The binder covered a largely helical surface of its target, a bacterial acyl carrier protein, where small patches of nonpolar side chains lay among charged and polar ones. The binder was a nanobody (VHH), and it met this surface with both its framework and its three variable loops, CDR1 to CDR3. All structures and effects on binding described here came from computation rather than experiment.

Target sequence: MNKKVEELIRIVLENRGKRSDIPIHSESHLRDDLGMDSLDLAELTVRIEAEYDVDVFADGIVSTVGEIEKKLS

Starting nanobody: QVQLVESGGGLVQAGGSLRLSCAASGFTVSNYYMAWYRQAPGKEREWVAAIGKSSRLTKYADSVKGRFTISRDNAKNTVYLQMNSLKPEDTAVYYCYVLSSGQYWGQGTQVTVSA

Predicted complex (target, then binder):
Amino acid sequence: MNKKVEELIRIVLENRGKRSDIPIHSESHLRDDLGMDSLDLAELTVRIEAEYDVDVFADGIVSTVGEIEKKLS
Amino acid sequence: QVQLVESGGGLVQAGGSLRLSCAASGFTVSNYYMAWYRQAPGKEREWVAAIGKSSRLTKYADSVKGRFTISRDNAKNTVYLQMNSLKPEDTAVYYCYVLSSGQYWGQGTQVTVSA
Repeated sequence: MNKKVEELIRIVLENRGKRSDIPIHSESHLRDDLGMDSLDLAELTVRIEAEYDVDVFADGIVSTVGEIEKKLS
Repeated sequence: QVQLVESGGGLVQAGGSLRLSCAASGFTVSNYYMAWYRQAPGKEREWVAAIGKSSRLTKYADSVKGRFTISRDNAKNTVYLQMNSLKPEDTAVYYCYVLSSGQYWGQGTQVTVSA
């Protein structure tokens, strides 16, 4: 699993006052497993762009951490 | 040393406008994720807007979309938040934020919108 993506997700959760010490895996669902809402996903999008120069949501809906990782590979 | 200094807050009537500034030192703003957050008393910190690194990718919370604009001036190493059509619910301390080798927050600037 990509450790930088995991780090960015934990930062977003922590900055929103959400529980950030949860398990994160490639199969984790961003909304259902990690509790990310649309605001969190918007924040995550720009953080990933800042790190990788890629807008992972440009081509449609991304539901899992693994789908993010595929777009960065 | 990374430092963020917010300014431009104040008291404003509903429907008015303010421009917040975040002057940065110790790093180049165009190389990092920069964002504005806000926190009203007794509420959770809320992400408001962000601007990407080498791209013009900008995103906004739904509650401010169409009213607020994030921008940056690379020559002044400063990020701005233009706030138009202000509402009483926009009342909060506004914080500038950067993610670099660590997470850094400014001291905040108070925005108060009266009915």

Numbering runs sequentially along each chain, not by an antibody scheme. In the starting model, nanobody Tyr33 lay against target Val46 and Arg47, while framework Trp47 covered target Leu39, Ala42 and Glu43. Nanobody Tyr37 and Tyr97 both formed hydrogen bonds to target Arg47. Each trial altered the best design so far, called the incumbent.

## Trial 1: Positions 53 and 97

Lys53Arg/Tyr97Met was computed to be strongly unfavorable. Lys53, in CDR2, had formed hydrogen bonds with target Glu49 and Ala50, and Tyr97, in CDR3, with target Asn15 and Arg47. The variant could not be placed reliably on the target. Arginine preserved the positive charge, whereas methionine lacked tyrosine's ring and hydroxyl, making it the likelier culprit. The starting design remained the incumbent.

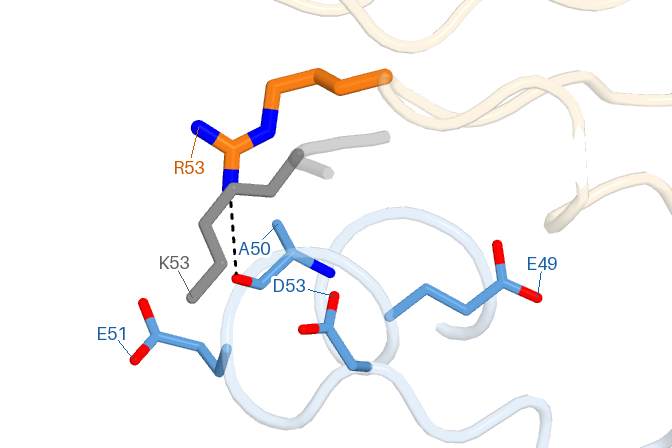
Lys53Arg near target Glu49, Ala50 and Asp53, with the old side chain gray, the new one orange and target residues blue. Each close-up shows one of several predicted models, with close polar atoms joined by dashes; the text follows the consensus of the predictions, so the two can differ.

## Trial 2: Positions 54, 57 and 97

With Ser54Tyr/Leu57Phe/Tyr97Trp, the modelled interaction got much weaker. In CDR2, Ser54 had only grazed target Glu49 and Asp53, while Leu57 had rested on target Thr45, Val46 and Glu49. No dependable complex emerged. Three larger side chains may have crowded the interface, and tryptophan lacked the hydroxyl of nanobody Tyr97. The changes were dropped.

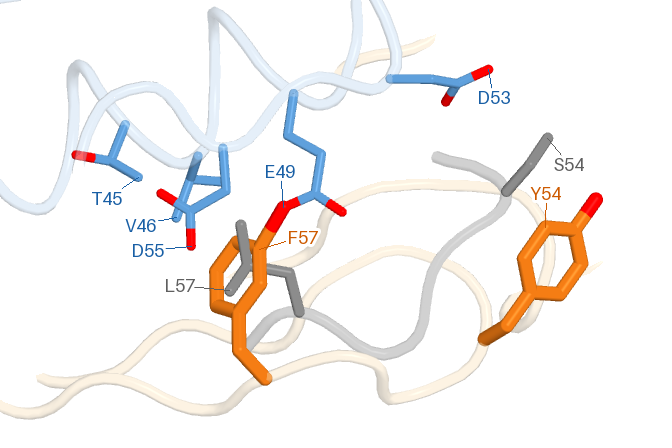
Leu57Phe and Ser54Tyr beside target Thr45, Val46, Glu49 and Asp53.

## Trial 3: Positions 32, 51 and 52

Tyr32Asp/Ile51Phe/Gly52Met greatly weakened the modelled interaction and was discarded. Tyr32, in CDR1, had brushed target Ala50, and the two CDR2 residues had brushed target Val46. Such light contacts did not explain the loss, and the variant's position was uncertain. The added bulk might have distorted CDR2.

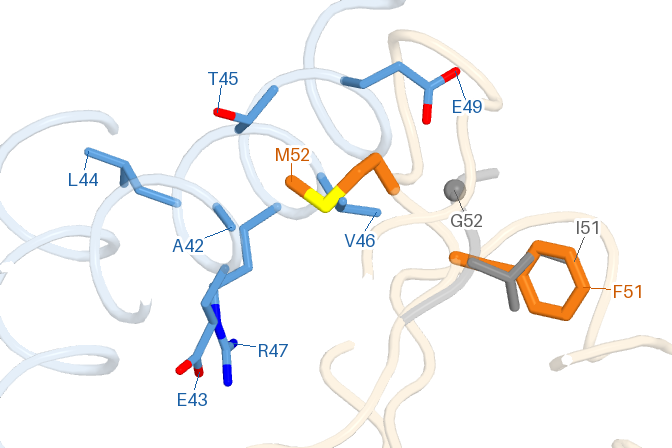
Gly52Met and Ile51Phe, overlaid on the incumbent's pose, near target Val46 and Glu49.

## Trial 4: Positions 52 and 57

The pair Gly52Asn/Leu57Pro was computed to be highly unfavorable, leaving the incumbent in place. Both original residues had faced target Val46 and Glu49, but the new contacts could not be established. Glycine permits unusual backbone angles and proline restricts them, so either change could have reshaped the loop.

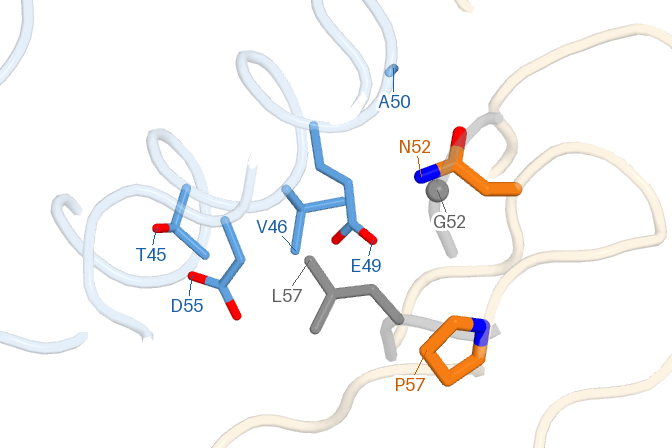
Leu57Pro and Gly52Asn beside target Thr45, Val46 and Glu49.

## Trial 5: Positions 53, 99 and 100

With Lys53Pro/Leu99Tyr/Ser100Asn, the modelled interaction got stronger. Leu99, in CDR3, had contacted target Ile11. Tyrosine kept that contact, reached target Leu8 and formed hydrogen bonds to target Lys4 and Glu7. A ring tipped with a hydroxyl seemed well suited to this nonpolar patch with its charged rim.

Nanobody Pro53 still touched target Ala50 but gave up lysine's hydrogen bonds, and position 100 made no lasting contact before or after. Elsewhere, nanobody Tyr33 and Leu57 gained contact with target Ala50, and target Val46 gained nanobody Trp47 as a packing partner while losing nanobody Ala50. The bond from nanobody Tyr97 to target Asn15 also disappeared. The new tyrosine was the most plausible source of the gain, although it was not tested alone. All three changes entered the incumbent.

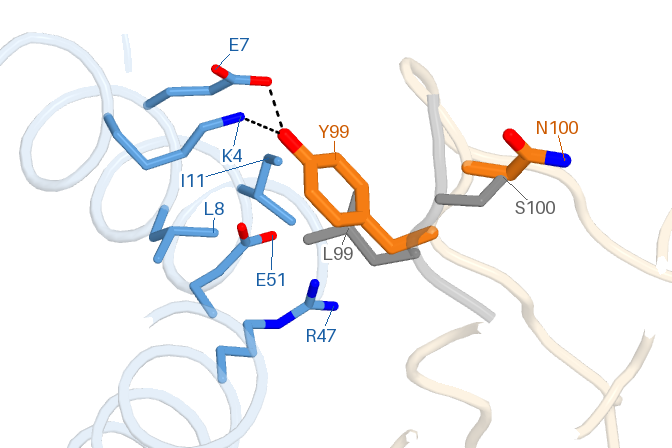
Leu99Tyr and Ser100Asn with target Lys4, Glu7, Leu8 and Ile11.

## Trial 6: Positions 53 and 103

Pro53Tyr/Gln103Tyr made the modelled interaction far weaker and was rejected. Pro53 had sat against target Ala50, while Gln103, in CDR3, had touched target Ile11 and formed a hydrogen bond to target Asn15. The rings may have been too bulky for these sites, though there was no trustworthy arrangement to inspect.

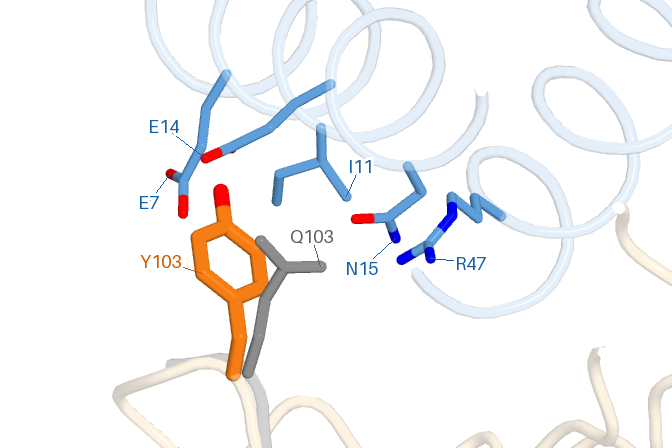
Gln103Tyr, superimposed on the incumbent's pose, near target Ile11, Glu14 and Asn15.

## Trial 7: Positions 33 and 59

The computed effect of Tyr33Lys/Lys59Ile was strongly unfavorable, and neither change was kept. Tyr33, in CDR1, had spanned target Val46, Arg47 and Ala50, and Lys59, in CDR2, had leaned on the same valine. The variant's placement was unresolved. Replacing a broad ring with a positive charge beside the target's arginine could have both removed packing and introduced repulsion.

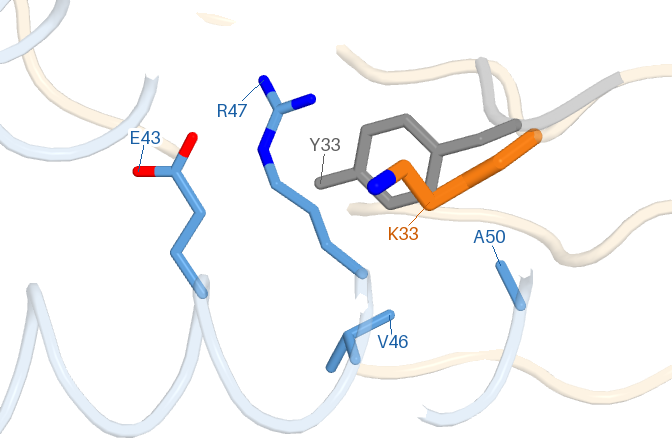
Tyr33Lys, laid onto the incumbent's pose, beside target Val46, Arg47 and Ala50.

## Trial 8: Positions 57 and 97

After Leu57Phe/Tyr97Phe, the modelled interaction was much weaker, so the incumbent stood. Leu57 had fitted against target Val46, Glu49 and Ala50, and Tyr97 had held target Arg47 through packing and a hydrogen bond. No reliable binding geometry was found. Phenylalanine could not supply that bond at position 97 and may have been too large at 57, but the two effects were not separated.

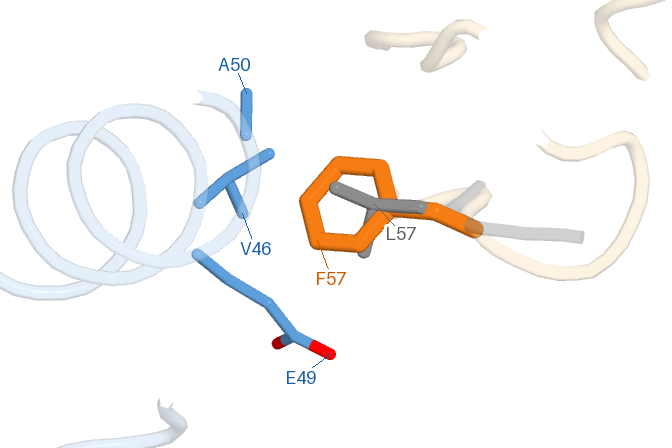
Leu57Phe, overlaid on the incumbent's pose, with target Val46, Glu49 and Ala50.

## Trial 9: Positions 53, 57 and 99

Pro53His/Leu57Lys/Tyr99Asp was computed to be very unfavorable and was set aside. His53 scarcely reached target Ala50. Lys57 formed a salt bridge with target Glu49 but lost leucine's packing against target Val46 and Ala50. Asp99 paired with target Arg47, abandoning the patch around target Ile11. Nanobody Tyr33 also lost target Ala50, and nanobody Gln103 its bond to target Asn15. Exposed salt bridges compete with water, and these apparently could not repay the lost contacts.

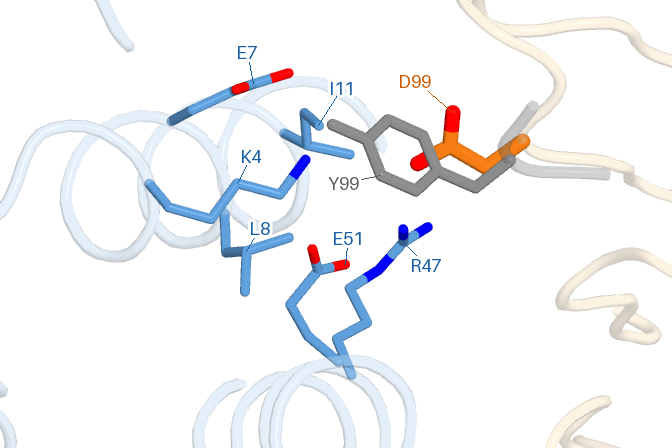
Tyr99Asp with target Lys4, Glu7, Ile11 and Arg47.

## Trial 10: Positions 50 and 99

Ala50Val/Tyr99Asp weakened the modelled interaction sharply and was not retained. Nanobody Ala50, in CDR2, had only skimmed target Val46, and whether valine could fill that space was unclear because the variant had no convincing placement. Losing the ring and hydrogen bonds of nanobody Tyr99 offered an explanation shared with trial 9.

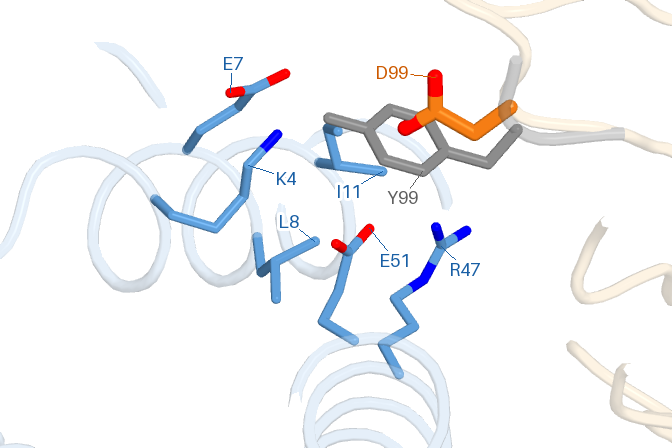
Tyr99Asp, superimposed on the incumbent's pose, near target Lys4, Glu7, Leu8 and Ile11.

## Trial 11: Positions 57 and 97

For Leu57Ile/Tyr97Gly, the computed result was highly unfavorable, and the incumbent was unchanged. Glycine removed the whole side chain that had supported target Arg47. Isoleucine, which branches nearer the backbone than leucine, may also have fitted less well against target Val46. The complex was too uncertain to confirm either idea.

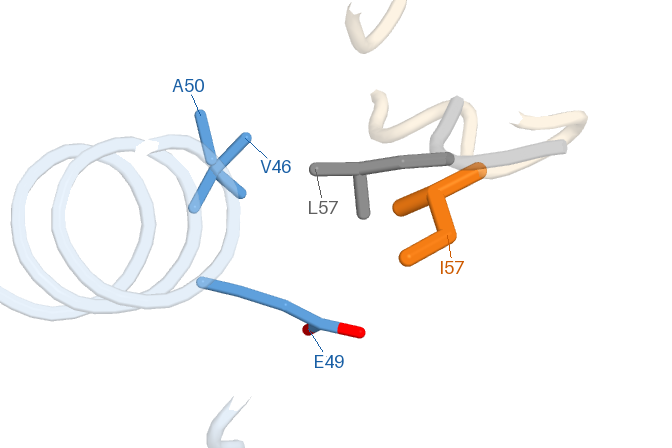
Leu57Ile, laid onto the incumbent's pose, beside target Val46, Glu49 and Ala50.

## Trial 12: Positions 53, 99 and 101

With Pro53Lys/Tyr99Glu/Ser101Gly, the modelled interaction got far weaker. The restored Lys53 regained its backbone hydrogen bond to target Glu49 and formed a salt bridge with target Asp53. Glu99 exchanged tyrosine's contacts for a salt bridge to target Arg47, and position 101 stayed without a steady partner.

Nanobody Ala50, Leu57 and Lys59 gained packing, but Tyr33, Tyr37 and Trp47 each lost some. As in trial 9, new charge pairs seemed a poor substitute for aromatic contacts. The variant was discarded.

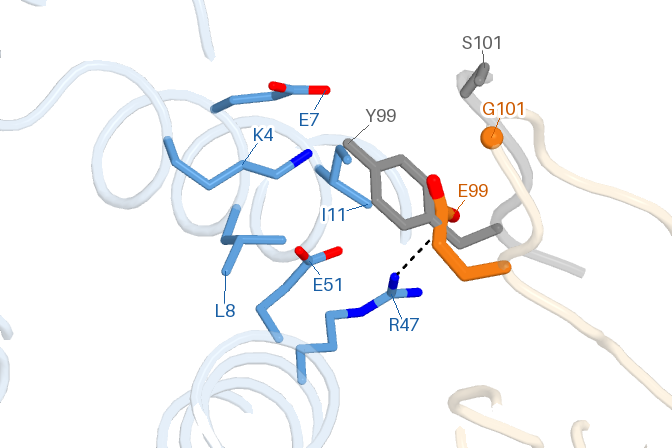
Tyr99Glu and Ser101Gly with target Lys4, Glu7, Ile11 and Arg47.

## Trial 13: Positions 54 and 57

Ser54Leu/Leu57Asp was computed to be strongly unfavorable and went no further. Ser54 had made no persistent contact in the incumbent, whereas Leu57 had covered target Val46, Glu49 and Ala50. Aspartate probably sacrificed that packing and brought a like charge near the glutamate, although the variant could not be positioned with confidence.

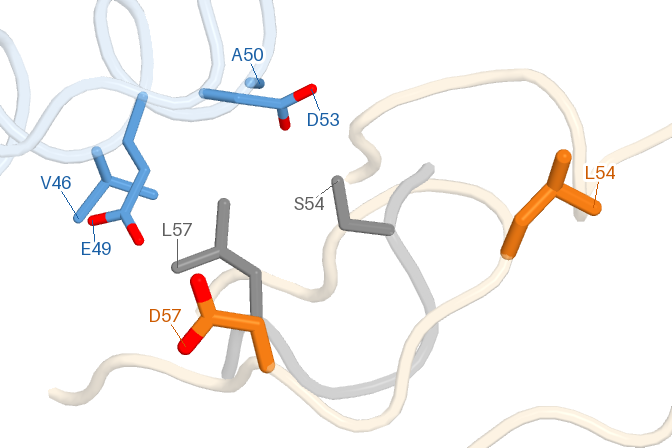
Leu57Asp and Ser54Leu, overlaid on the incumbent's pose, near target Val46, Glu49 and Asp53.

## Trial 14: Positions 58 and 101

Thr58Ile/Ser101Asp was computed to be favorable, and the variant became the incumbent. Neither position 58, in CDR2, nor position 101, in CDR3, touched the target consistently before or after, so the contacts did not explain the gain. An indirect effect on loop shape or overall charge was possible, but neither change could be credited individually.

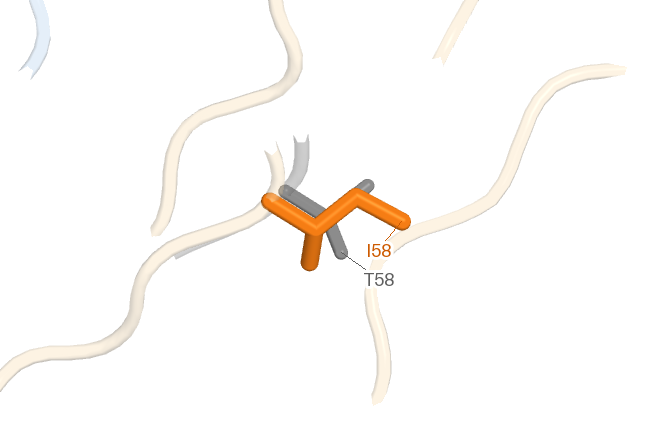
Thr58Ile, with no target residue close enough to be drawn.

## Trial 15: Positions 97 and 99

Tyr97Leu/Tyr99Lys left the modelled interaction much weaker and was rejected. Leu97 made only glancing contact with target Asn15 and Arg47, losing tyrosine's hold on the arginine. Lys99 lost the bonds to target Lys4 and Glu7 and the contact with target Ile11, and its positive charge lay near the target lysine, probably repelling it. A new hydrogen bond from nanobody Gln103 to target Arg47 evidently did not compensate.

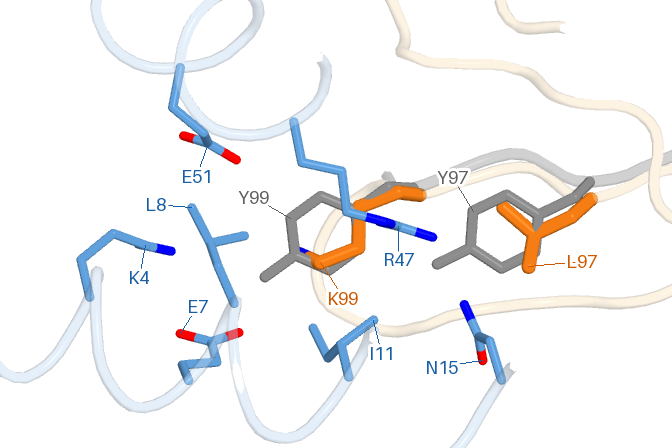
Tyr99Lys and Tyr97Leu with target Lys4, Glu7, Asn15 and Arg47.

## Trial 16: Positions 33, 56 and 57

The combination Tyr33Leu/Arg56Lys/Leu57Ala was computed to be very unfavorable. Leu33 still touched target Arg47 and Ala50, and Ala57 retained only target Glu49, so both had let go of target Val46. In CDR2, Arg56 had formed a salt bridge with target Asp53 that the shorter lysine failed to maintain. Nanobody Lys59 gained a salt bridge to target Asp55, while nanobody Tyr99 lost its bond to target Lys4. The smaller side chains seemed to lack the necessary reach, and the incumbent was kept.

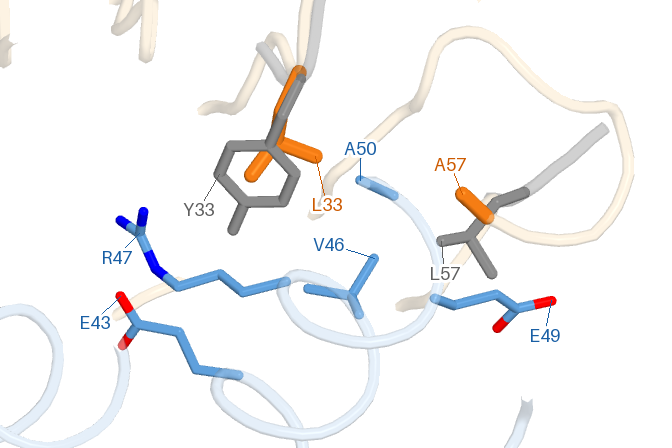
Tyr33Leu and Leu57Ala beside target Val46, Arg47, Glu49 and Ala50.

## Trial 17: Positions 57 and 99

With Leu57Ile/Tyr99Val, the modelled interaction got far weaker, and the changes were dropped. No credible placement was obtained. Valine's side chain could not have reproduced tyrosine's hydrogen bonds to target Lys4 and Glu7, and isoleucine may again have disturbed the fit around target Val46.

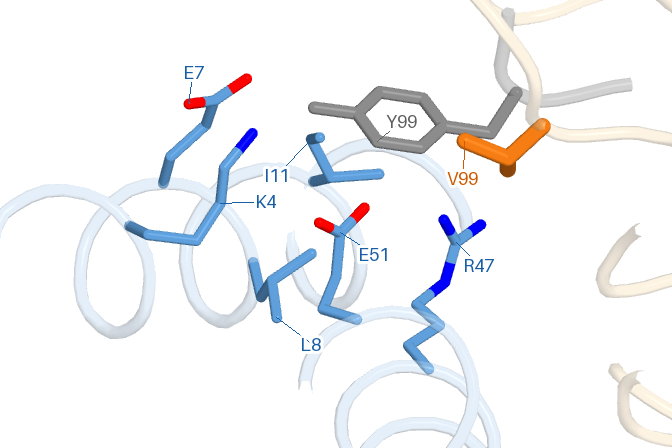
Tyr99Val near target Lys4, Glu7, Leu8 and Ile11.

## The resulting design

The best design was the incumbent from trial 14, carrying Lys53Pro/Thr58Ile/Leu99Tyr/Ser100Asn/Ser101Asp. It was computed to be far more favorable than the starting nanobody, and its interface was predicted with moderate confidence.

Final nanobody: QVQLVESGGGLVQAGGSLRLSCAASGFTVSNYYMAWYRQAPGKEREWVAAIGPSSRLIKYADSVKGRFTISRDNAKNTVYLQMNSLKPEDTAVYYCYVYNDGQYWGQGTQVTVSA

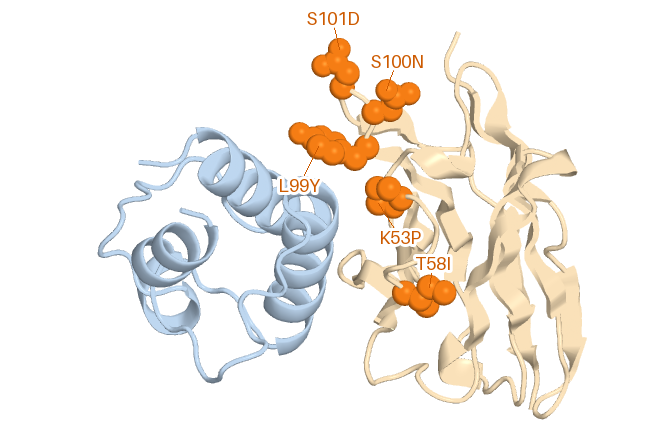
The whole final complex, with the target pale blue, the binder pale orange and the side chains that differ from the start as orange spheres.

## What the target wanted from a binder

The predictions favored aromatic side chains that combined packing with hydrogen bonding. Nanobody Tyr99 covered target Ile11 while bonding to target Lys4 and Glu7, and nanobody Tyr33, Tyr37 and Tyr97 surrounded target Arg47. Target Val46 anchored a nonpolar patch covered by nanobody Tyr33, Trp47 and Leu57, with help from Lys59. Polar links completed the interface, joining nanobody Gln103 to target Asn15, nanobody Arg56 to target Asp53, and framework Glu44 to target Arg16. The framework was never varied, so its role rested on modelled contacts alone.

The predictions disfavored every variant that replaced nanobody Tyr33, Gly52, Leu57 or Tyr97, even conservatively, as well as those with a charged residue or valine at position 99. Because changes always came in groups, these preferences remained inferences. Overall, the models favored keeping the tyrosines and the closely fitting leucine, and avoiding salt bridges gained at the expense of packing.